Tuning a minibinder against the C-type lectin Cal

The target is Cal, a C-type lectin from Crotalus atrox.

Target sequence: NNCPLDWLPMNGLCYKIFNQLKTWEDAEMFCRKYKPGCHLASFHRYGESLEIAEYISDYHKGQENVWIGLRDKKKDFSWEWTDRSCTDYLTWDKNQPDHYQNKEFCVELVSLTGYRLWNDQVCESKDAFLCQCKF

Starting binder sequence: LKDIKLSEKDKEKIMAIIFKYMPKDPEVFNFFGKQLSQVGQNGQFDSIEDLFDFLKFFIEYLAKQYGASEENTEKAIKEVEKVLKEAEKRQ

This is the structural model for those sequences.
């Protein structure tokens, strides 16, 4: 279970926050190109969400929200992870998801909640982002 | 491995605690109720301690957002913990 330096090991995967601001699509492509088997991160249990929130709070000093791998590709509230894992855990911020003005189809961790809660956001917005990889 | 569950009566007790101590804003009840209704459905909790931490987080979050006193927030947290400990004994 050895991850590269600066990557957080969790549940057989390795995670890293990237401070470069990218659109959701560019962030996912960055993760994919980093190494085969990488994606924007997915979450499936409360303990994972908590550990990642603490990690991001420790290593990301900006105020930006953080892209994760959840997207509503069909624009009908059918949220899917880019790594094709099951959508079996969700933790939305207050009044979310709402597809505000029918434009918000990608999901970010909310900095003001300590990265504990999620918001749907315009995919073309630029955020920091969290990759997961199999090493 | 085990998924922690709450009975509907336990959930009702917790909502009554929120009503008693937290600000009387419908949004407080709607938001907290949504989080609570997912226990044993989508969210997965490895222990009663994780479930307590989850609920405590939302009580503190709502207290901050809607201006509950520190005293009322602590009372709500303690009473929720009591409900969870009683529920744990039945599992």
């Amino acid at each position: 279970n050895n991850c590269p330096l600066d990557w957080l090991p969790m549940n057989g995967l390795c995670y890293k926050i990237f401070n470069q601001l990218k659109t959701w699509e560019d962030a996912e492509m960055f993760c994919r190109k980093y190494k085969p088997g990488c994606h924007l991160a997915s979450f499936h249990r409360y303990g994972e969400s908590l550990e990642i929130a603490e990690y991001i709070s420790d290593y990301h000093k900006g105020q930006e929200n953080v892209w994760i791998g959840l997207r509503d590709k069909k624009k009908d509230f059918s949220w899917e992870w880019t790594d094709r894992s099951c959508t079996d855990y969700l933790t939305w911020d207050k009044n979310q998801p709402d597809h505000y003005q029918n434009k918000e189809f990608c999901v970010e961790l909310v900095s003001l909640t300590g990265y504990r809660l999620w918001n749907d956001q315009v995919c073309e917005s630029k955020d920091a982002f969290l990759c997961q990889c199999k090493f | 491995l085990k998924d922690i569950k709450l009975s509907e009566k336990d959930k009702e007790k917790i909502m009554a605690i929120i009503f008693k101590y937290m600000p009387k804003d419908p949004e407080v009840f709607n938001f907290f109720g949504k989080q609570l209704s997912q226990v044993g459905q989508n969210g997965q909790f490895d222990s009663i301690e994780d479930l307590f931490d989850f609920l405590k987080f939302f009580i503190e979050y709502l207290a901050k957002q809607y201006g509950a006193s520190e005293e009322n927030t602590e009372k709500a947290i303690k009473e929720v913990e009591k409900v969870l400990k009683e529920a744990e004994k039945r599992q």

All structures and binding outcomes here are predicted by a computer model, not measured.

What does F54->Y + F57->L + F58->M + Y66->F do to the starting binder, the first parent? These aromatics sit on its helix 3, where F54 meets target Y46, F57 covers target R116 and L117, F58 touches target L117, and Y66 leans on target K94.

Result: Predicted binding is reduced, and the model cannot place the mutant reliably. Removing two rings near target L117 may be the cause, though no mutation is tested alone.

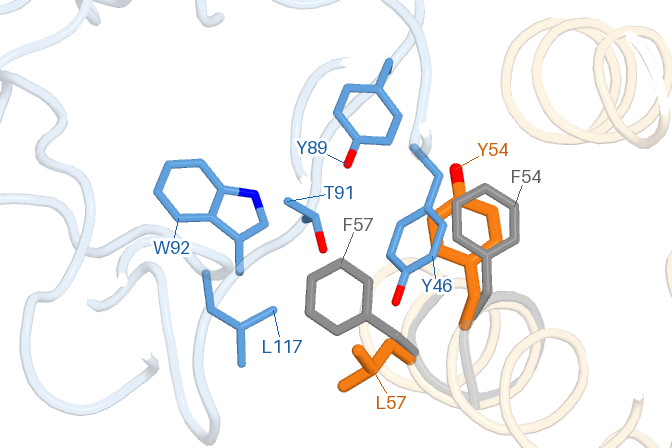
F57->L and F54->Y near target Y46, W92 and L117, with the old binder overlaid on the new pose, old side chains gray, new ones orange and target residues blue. Dashes in these pictures mark polar contacts in a single prediction; the description keeps to bonds found in a majority of the models.

How does E27->K + D46->E + Q65->Y + Y66->F fare? Binder E27, on helix 2, grazes target N95, and loop residue D46 forms a salt bridge with target R45. Binder Q65 brushes target K94, which Y66 contacts more fully.

Result: The mutant is less likely to bind, by the model. Its placement is uncertain, so contacts cannot explain the loss.

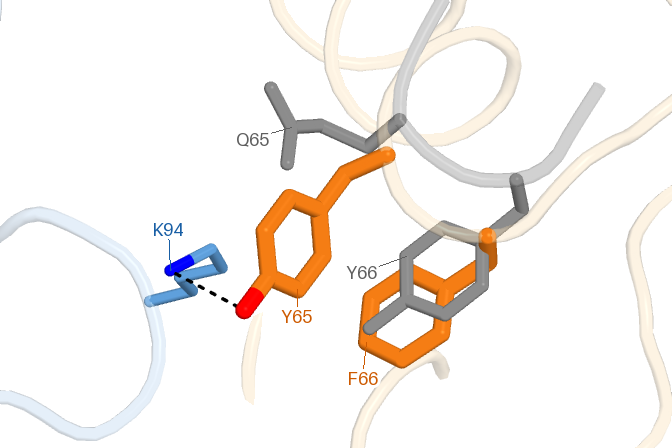
Q65->Y and Y66->F beside target K94.

What about Q35->H + D50->E? Binder Q35, on helix 2, only just reaches target T91 and W92, while D50, on helix 3, skims target Y46.

Result: The predicted effect is positive, and this mutant becomes the parent. H35 rests against target T91 and hydrogen bonds to the backbone of target W92, and binder N42 gains a hydrogen bond to the backbone of target D88. E50 stays at the fringe of target Y46 and G47. Histidine, offering both a flat ring and a polar nitrogen, seems the likelier contributor, but the two mutations are not separated.

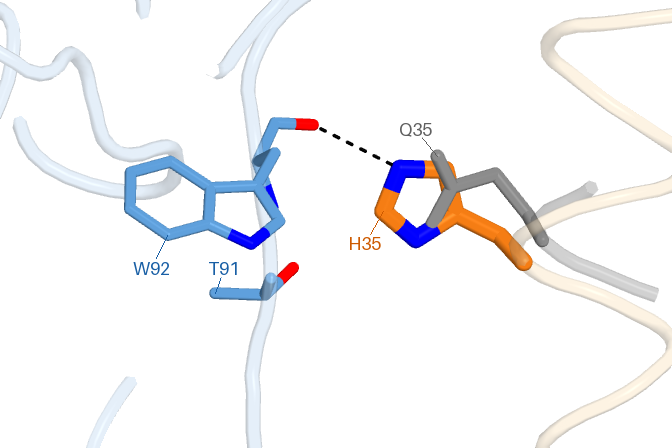
Q35->H with target T91 and W92.

What happens with F54->H + Q65->S? In the parent, these helix 3 residues lie against target Y46 and K94, respectively.

Result: The pair is predicted to strengthen binding and is carried forward into a new parent. Both positions keep their partners, while binder E27 now contacts target K94 and N95 and hydrogen bonds to the latter's backbone. A smaller, more polar ring may suit the space beside target Y46, and serine may leave more room around target K94.

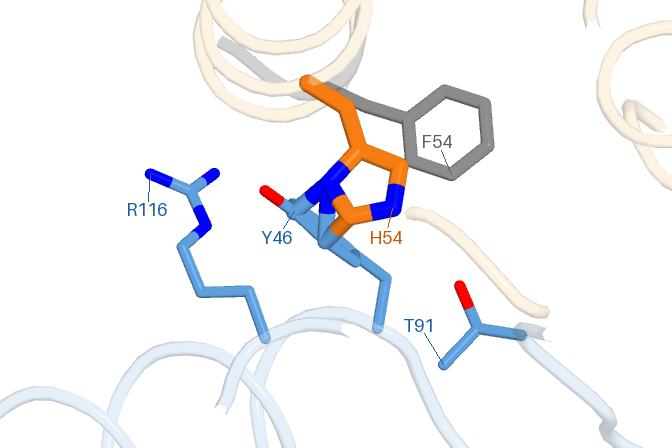
F54->H with target Y46, T91 and R116.

Does S7->T + I18->V + N30->K + S37->A make a difference? Binder S7 is in a loop, I18 on helix 1 and the other two on helix 2, and none has a lasting contact with the target.

Result: Predicted binding is reduced. The new residues also stay clear of the target. Binder H35 gains packing against target W92, but L1 leaves target R45, and E27 loses its contact with target K94 and its bond to the target N95 backbone. The effect is presumably indirect.

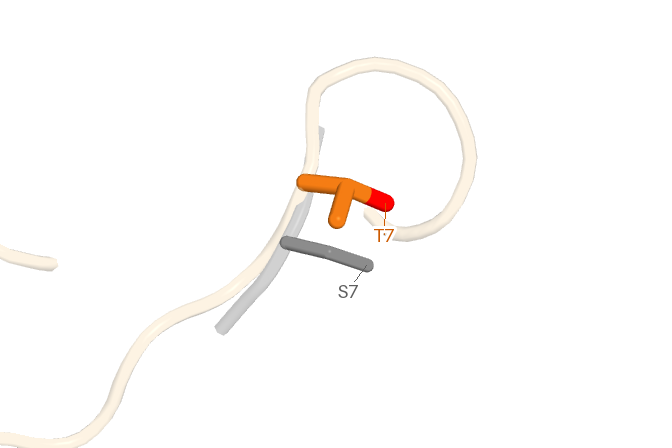
S7->T, with no target residue near enough to draw.

And I14->L + D25->N? Neither binder I14, on helix 1, nor D25, in a loop, consistently reaches the target.

Result: The predicted effect is negative. Both positions remain outside the interface. The same L1 and E27 contacts disappear, although E27 finds another hydrogen bond to target N95 and H35 settles against target W92. These shifts offer no clear explanation.

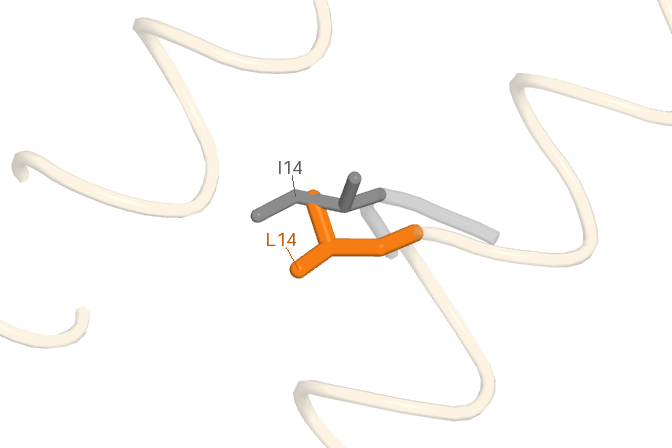
I14->L, with no target residue close enough to show.

What comes of I14->L + K34->M? Binder I14 lies away from the target, and K34, on helix 2, grazes target Q96.

Result: The mutant is slightly less likely to bind, by the model. M34 makes only glancing contact with target W92 and Q96. Binder Q44 gains a hydrogen bond to target R45, while E27 lets go of target K94 and N95, perhaps a marginally poor trade.

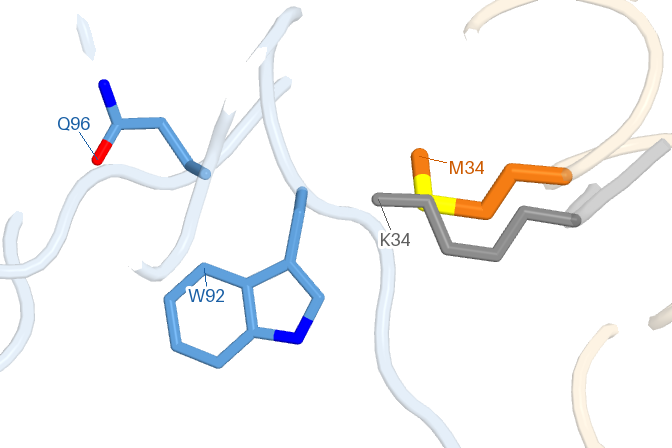
K34->M near target W92 and Q96.

How about K34->M + R90->N? The same lysine near target Q96 changes, now alongside binder R90, a helix 4 residue with no regular target partner.

Result: Predicted binding is slightly reduced. M34 skims target W92, D93 and Q96. Binder D3 gains a salt bridge to target R45 as L1 leaves it, and E27 loses target K94 and swaps hydrogen bonds at target N95. The methionine may touch too lightly here to offset those losses.

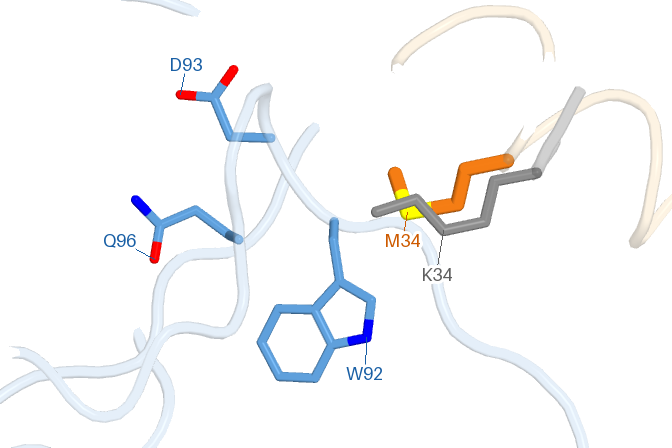
K34->M near target W92, D93 and Q96.

What does H35->Q + S37->G + H54->F + S65->D do? Binder H35 holds target T91 and W92, H54 meets target Y46, S65 touches target K94, and S37 has no stable partner.

Result: The combination is predicted to weaken binding. D65 forms a salt bridge with target K94 and F54 still meets target Y46, but Q35 loses the backbone hydrogen bond. Giving up the histidines, or putting flexible glycine in a helix, may outweigh the new charge pair.

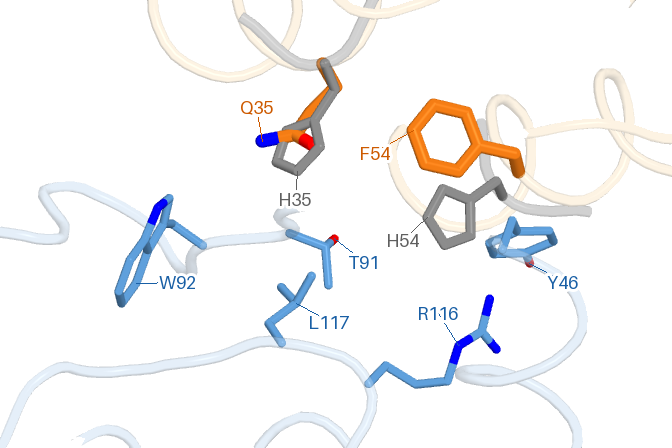
H35->Q and H54->F among target Y46, T91, W92, R116 and L117.

What is the effect of D53->E + H54->Y? On helix 3, binder D53 hydrogen bonds to target Y46 and forms a salt bridge with target R116, while H54 sits against that same tyrosine.

Result: Predicted binding is reduced. Y54 keeps the ring contact, but E53 loses both polar links. Two larger neighbors may fit this spot poorly together.

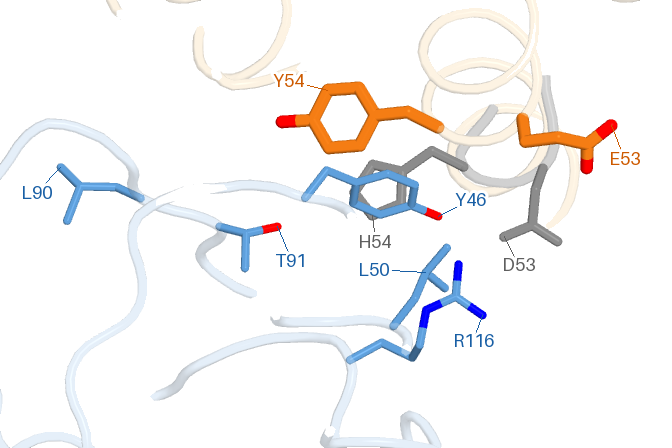
H54->Y and D53->E around target Y46, L50 and R116.

Where does H54->F + S65->E lead? The parent residues contact target Y46 and K94, respectively.

Result: The mutant is less likely to bind, by the model. Both contacts survive and binder E50 gains a salt bridge with target R45, but L1 and E27 lose contacts. As in the earlier mutant pairing F54 with an acid at 65, the result suggests a preference for histidine, serine or both.

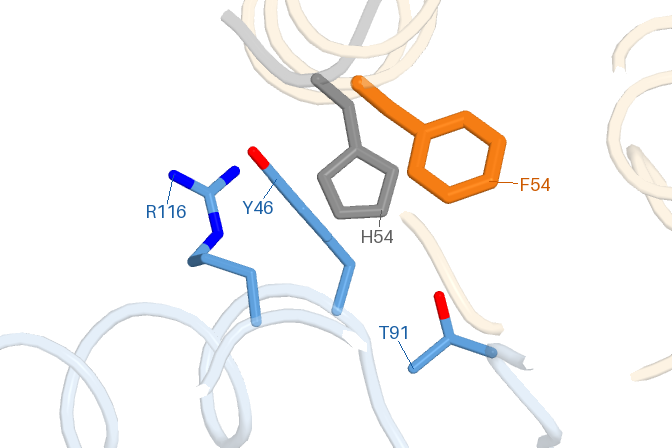
H54->F with target Y46, T91 and R116.

What about F31->L + F57->T? Binder F31, on helix 2, lies across target D93, K94 and L117, and F57 covers target T113, R116 and L117.

Result: Predicted binding is greatly reduced, with no dependable bound arrangement. Both phenylalanines converge on target L117, and smaller side chains probably cannot replace their broad hydrophobic surface.

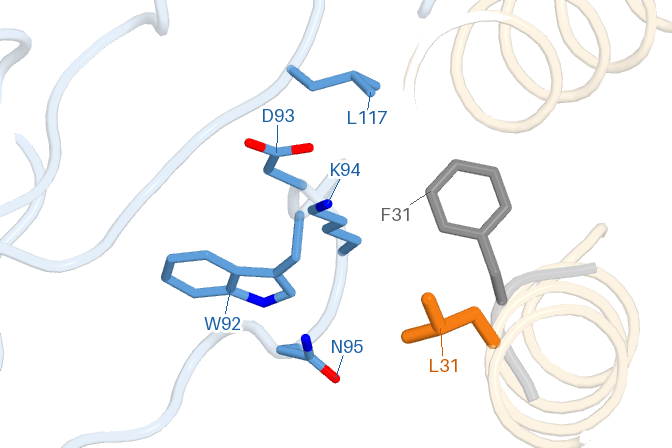
F31->L near target W92, D93, K94, N95 and L117.

How does F57->K + Y66->F turn out? Binder F57 occupies the patch around target L117, and Y66 rests along target K94.

Result: The predicted effect is strongly negative, and the model finds no convincing placement. A charged lysine would be costly to bury against a leucine, though losing the Y66 hydroxyl could also contribute.

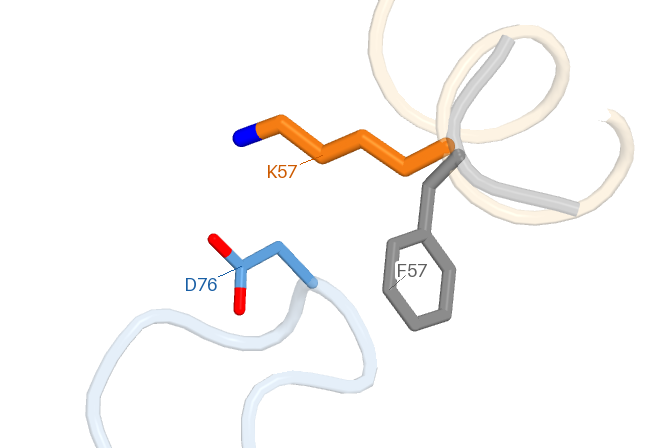
F57->K with target D76, the old binder overlaid on the new pose.

What follows from Q38->A + H54->Y + F57->K + Y66->F? Binder Q38, on helix 2, hydrogen bonds to the backbone of target L90. The other three contact target Y46, the L117 patch and K94, respectively.

Result: This mutant is far less likely to bind, by the model, and its contacts cannot be trusted. It contains the previous pair of mutations, which may be enough to explain the loss, so it says little about Q38.

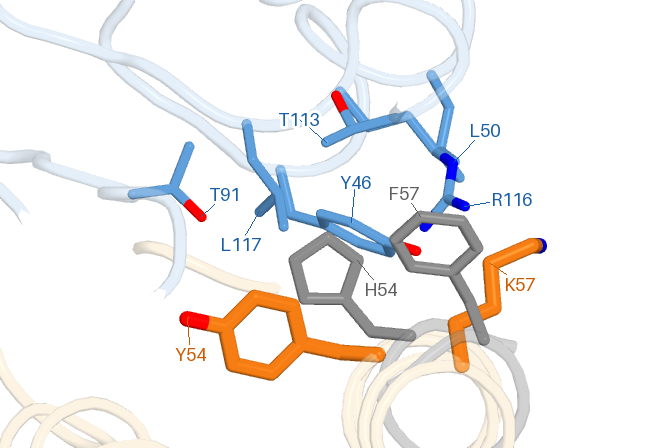
F57->K and H54->Y near target Y46, T113, R116 and L117.

What does H35->Q + D53->E bring? In the parent, H35 engages target T91 and W92, and D53 links target Y46 and R116.

Result: Predicted binding is essentially unchanged, and the parent stays. Q35 hydrogen bonds to target Y46 and T91, E53 keeps the salt bridge with target R116, and binder Q38 and Q44 pick up target Y46. These new contacts may compensate for those lost. Glutamate is thus tolerated at 53 here, hinting that Y54 played a part in the loss with D53->E + H54->Y.

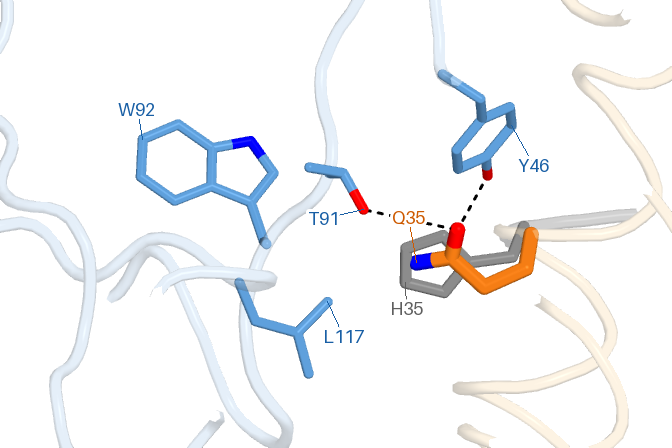
H35->Q with target Y46, T91, W92 and L117.

How does N30->K + K34->M + F58->L + E81->K fare? Binder K34 grazes target Q96 and F58 touches target L117, while N30 and the helix 4 residue E81 lie off the interface.

Result: Predicted binding is greatly improved, and all four mutations pass into the new parent. M34 now packs against target W92, a natural match of flexible hydrophobic chain and aromatic ring. L58 only brushes target L117, neither new lysine holds the target, and L1 and E27 lose contacts. Earlier mutants containing K34->M or N30->K brought no gain, so context seems to matter. Perhaps the smaller L58 lets the helices settle differently, but no single mutation can take the credit.

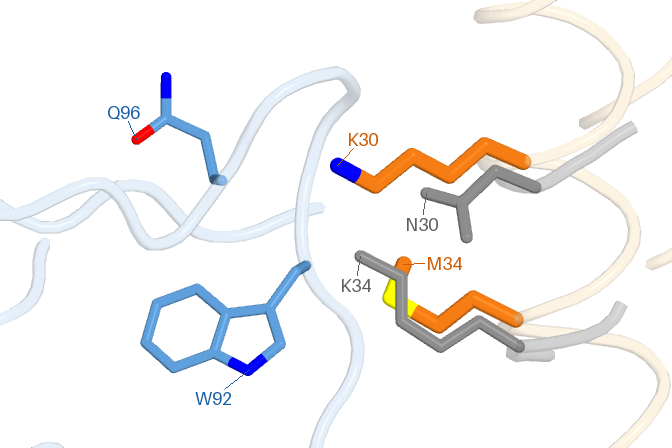
K34->M and N30->K with target W92 and Q96.

What happens with K30->F + F31->K + D46->E + Y61->S? Binder K30 has no steady partner, F31 spans target D93, K94 and L117, and D46 pairs with target R45. Y61, on helix 3, hydrogen bonds to target D93 and also contacts target K94, T113 and L117.

Result: These mutations are predicted to weaken binding sharply, leaving no reliable pose, and the parent is kept. Stripping two aromatics from the patch around target L117 is the likeliest cause.

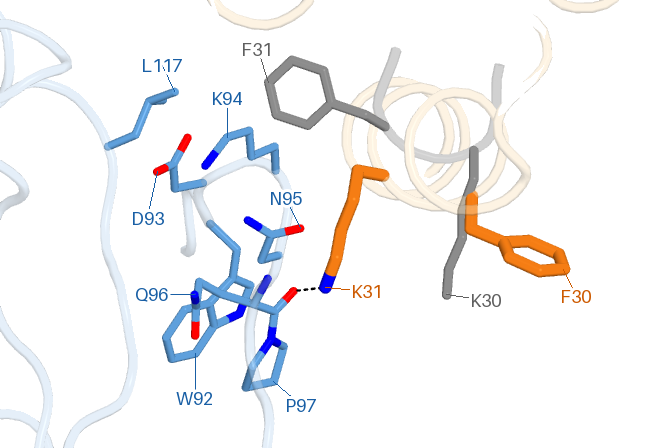
F31->K and K30->F near target W92, D93, K94 and L117.

The best design overall carries N30->K + K34->M + Q35->H + D50->E + F54->H + F58->L + Q65->S + E81->K, and by the model it is far more likely to bind than the starting binder.

Final binder sequence: LKDIKLSEKDKEKIMAIIFKYMPKDPEVFKFFGMHLSQVGQNGQFDSIEELFDHLKFLIEYLAKSYGASEENTEKAIKEVKKVLKEAEKRQ

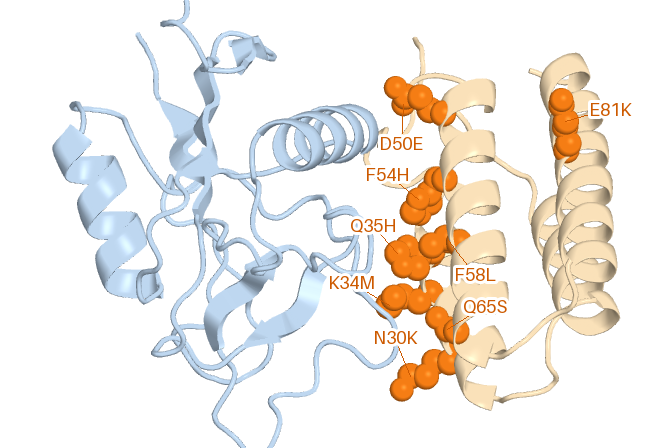
The whole final complex, with the target pale blue, the binder pale orange and side chains that differ from the start as orange spheres.

Against Cal, the predictions favor aromatic rings at binder positions 31, 57 and 61, covering target L117 and nearby D93, K94, T113 and R116. Along target L90 to W92, they favor Q38 and H35 for hydrogen bonds to the backbone, and hydrophobic M34, at least in the company of K30, L58 and K81.

Around target R45, Y46 and R116, the favored binder has acids at 46 and 53 for the two arginines, with F45, E50 and H54 against the tyrosine and Q44 bonded to its backbone. Binder S65 and Y66 flank target K94.

Above all, the predictions argue against small or charged replacements in the aromatic cluster, since every large loss includes a mutation of binder F31 or F57. Mutants with a larger ring in place of H54, an acid at 65 or Y66->F also fare worse, though each of these is seen only in combination.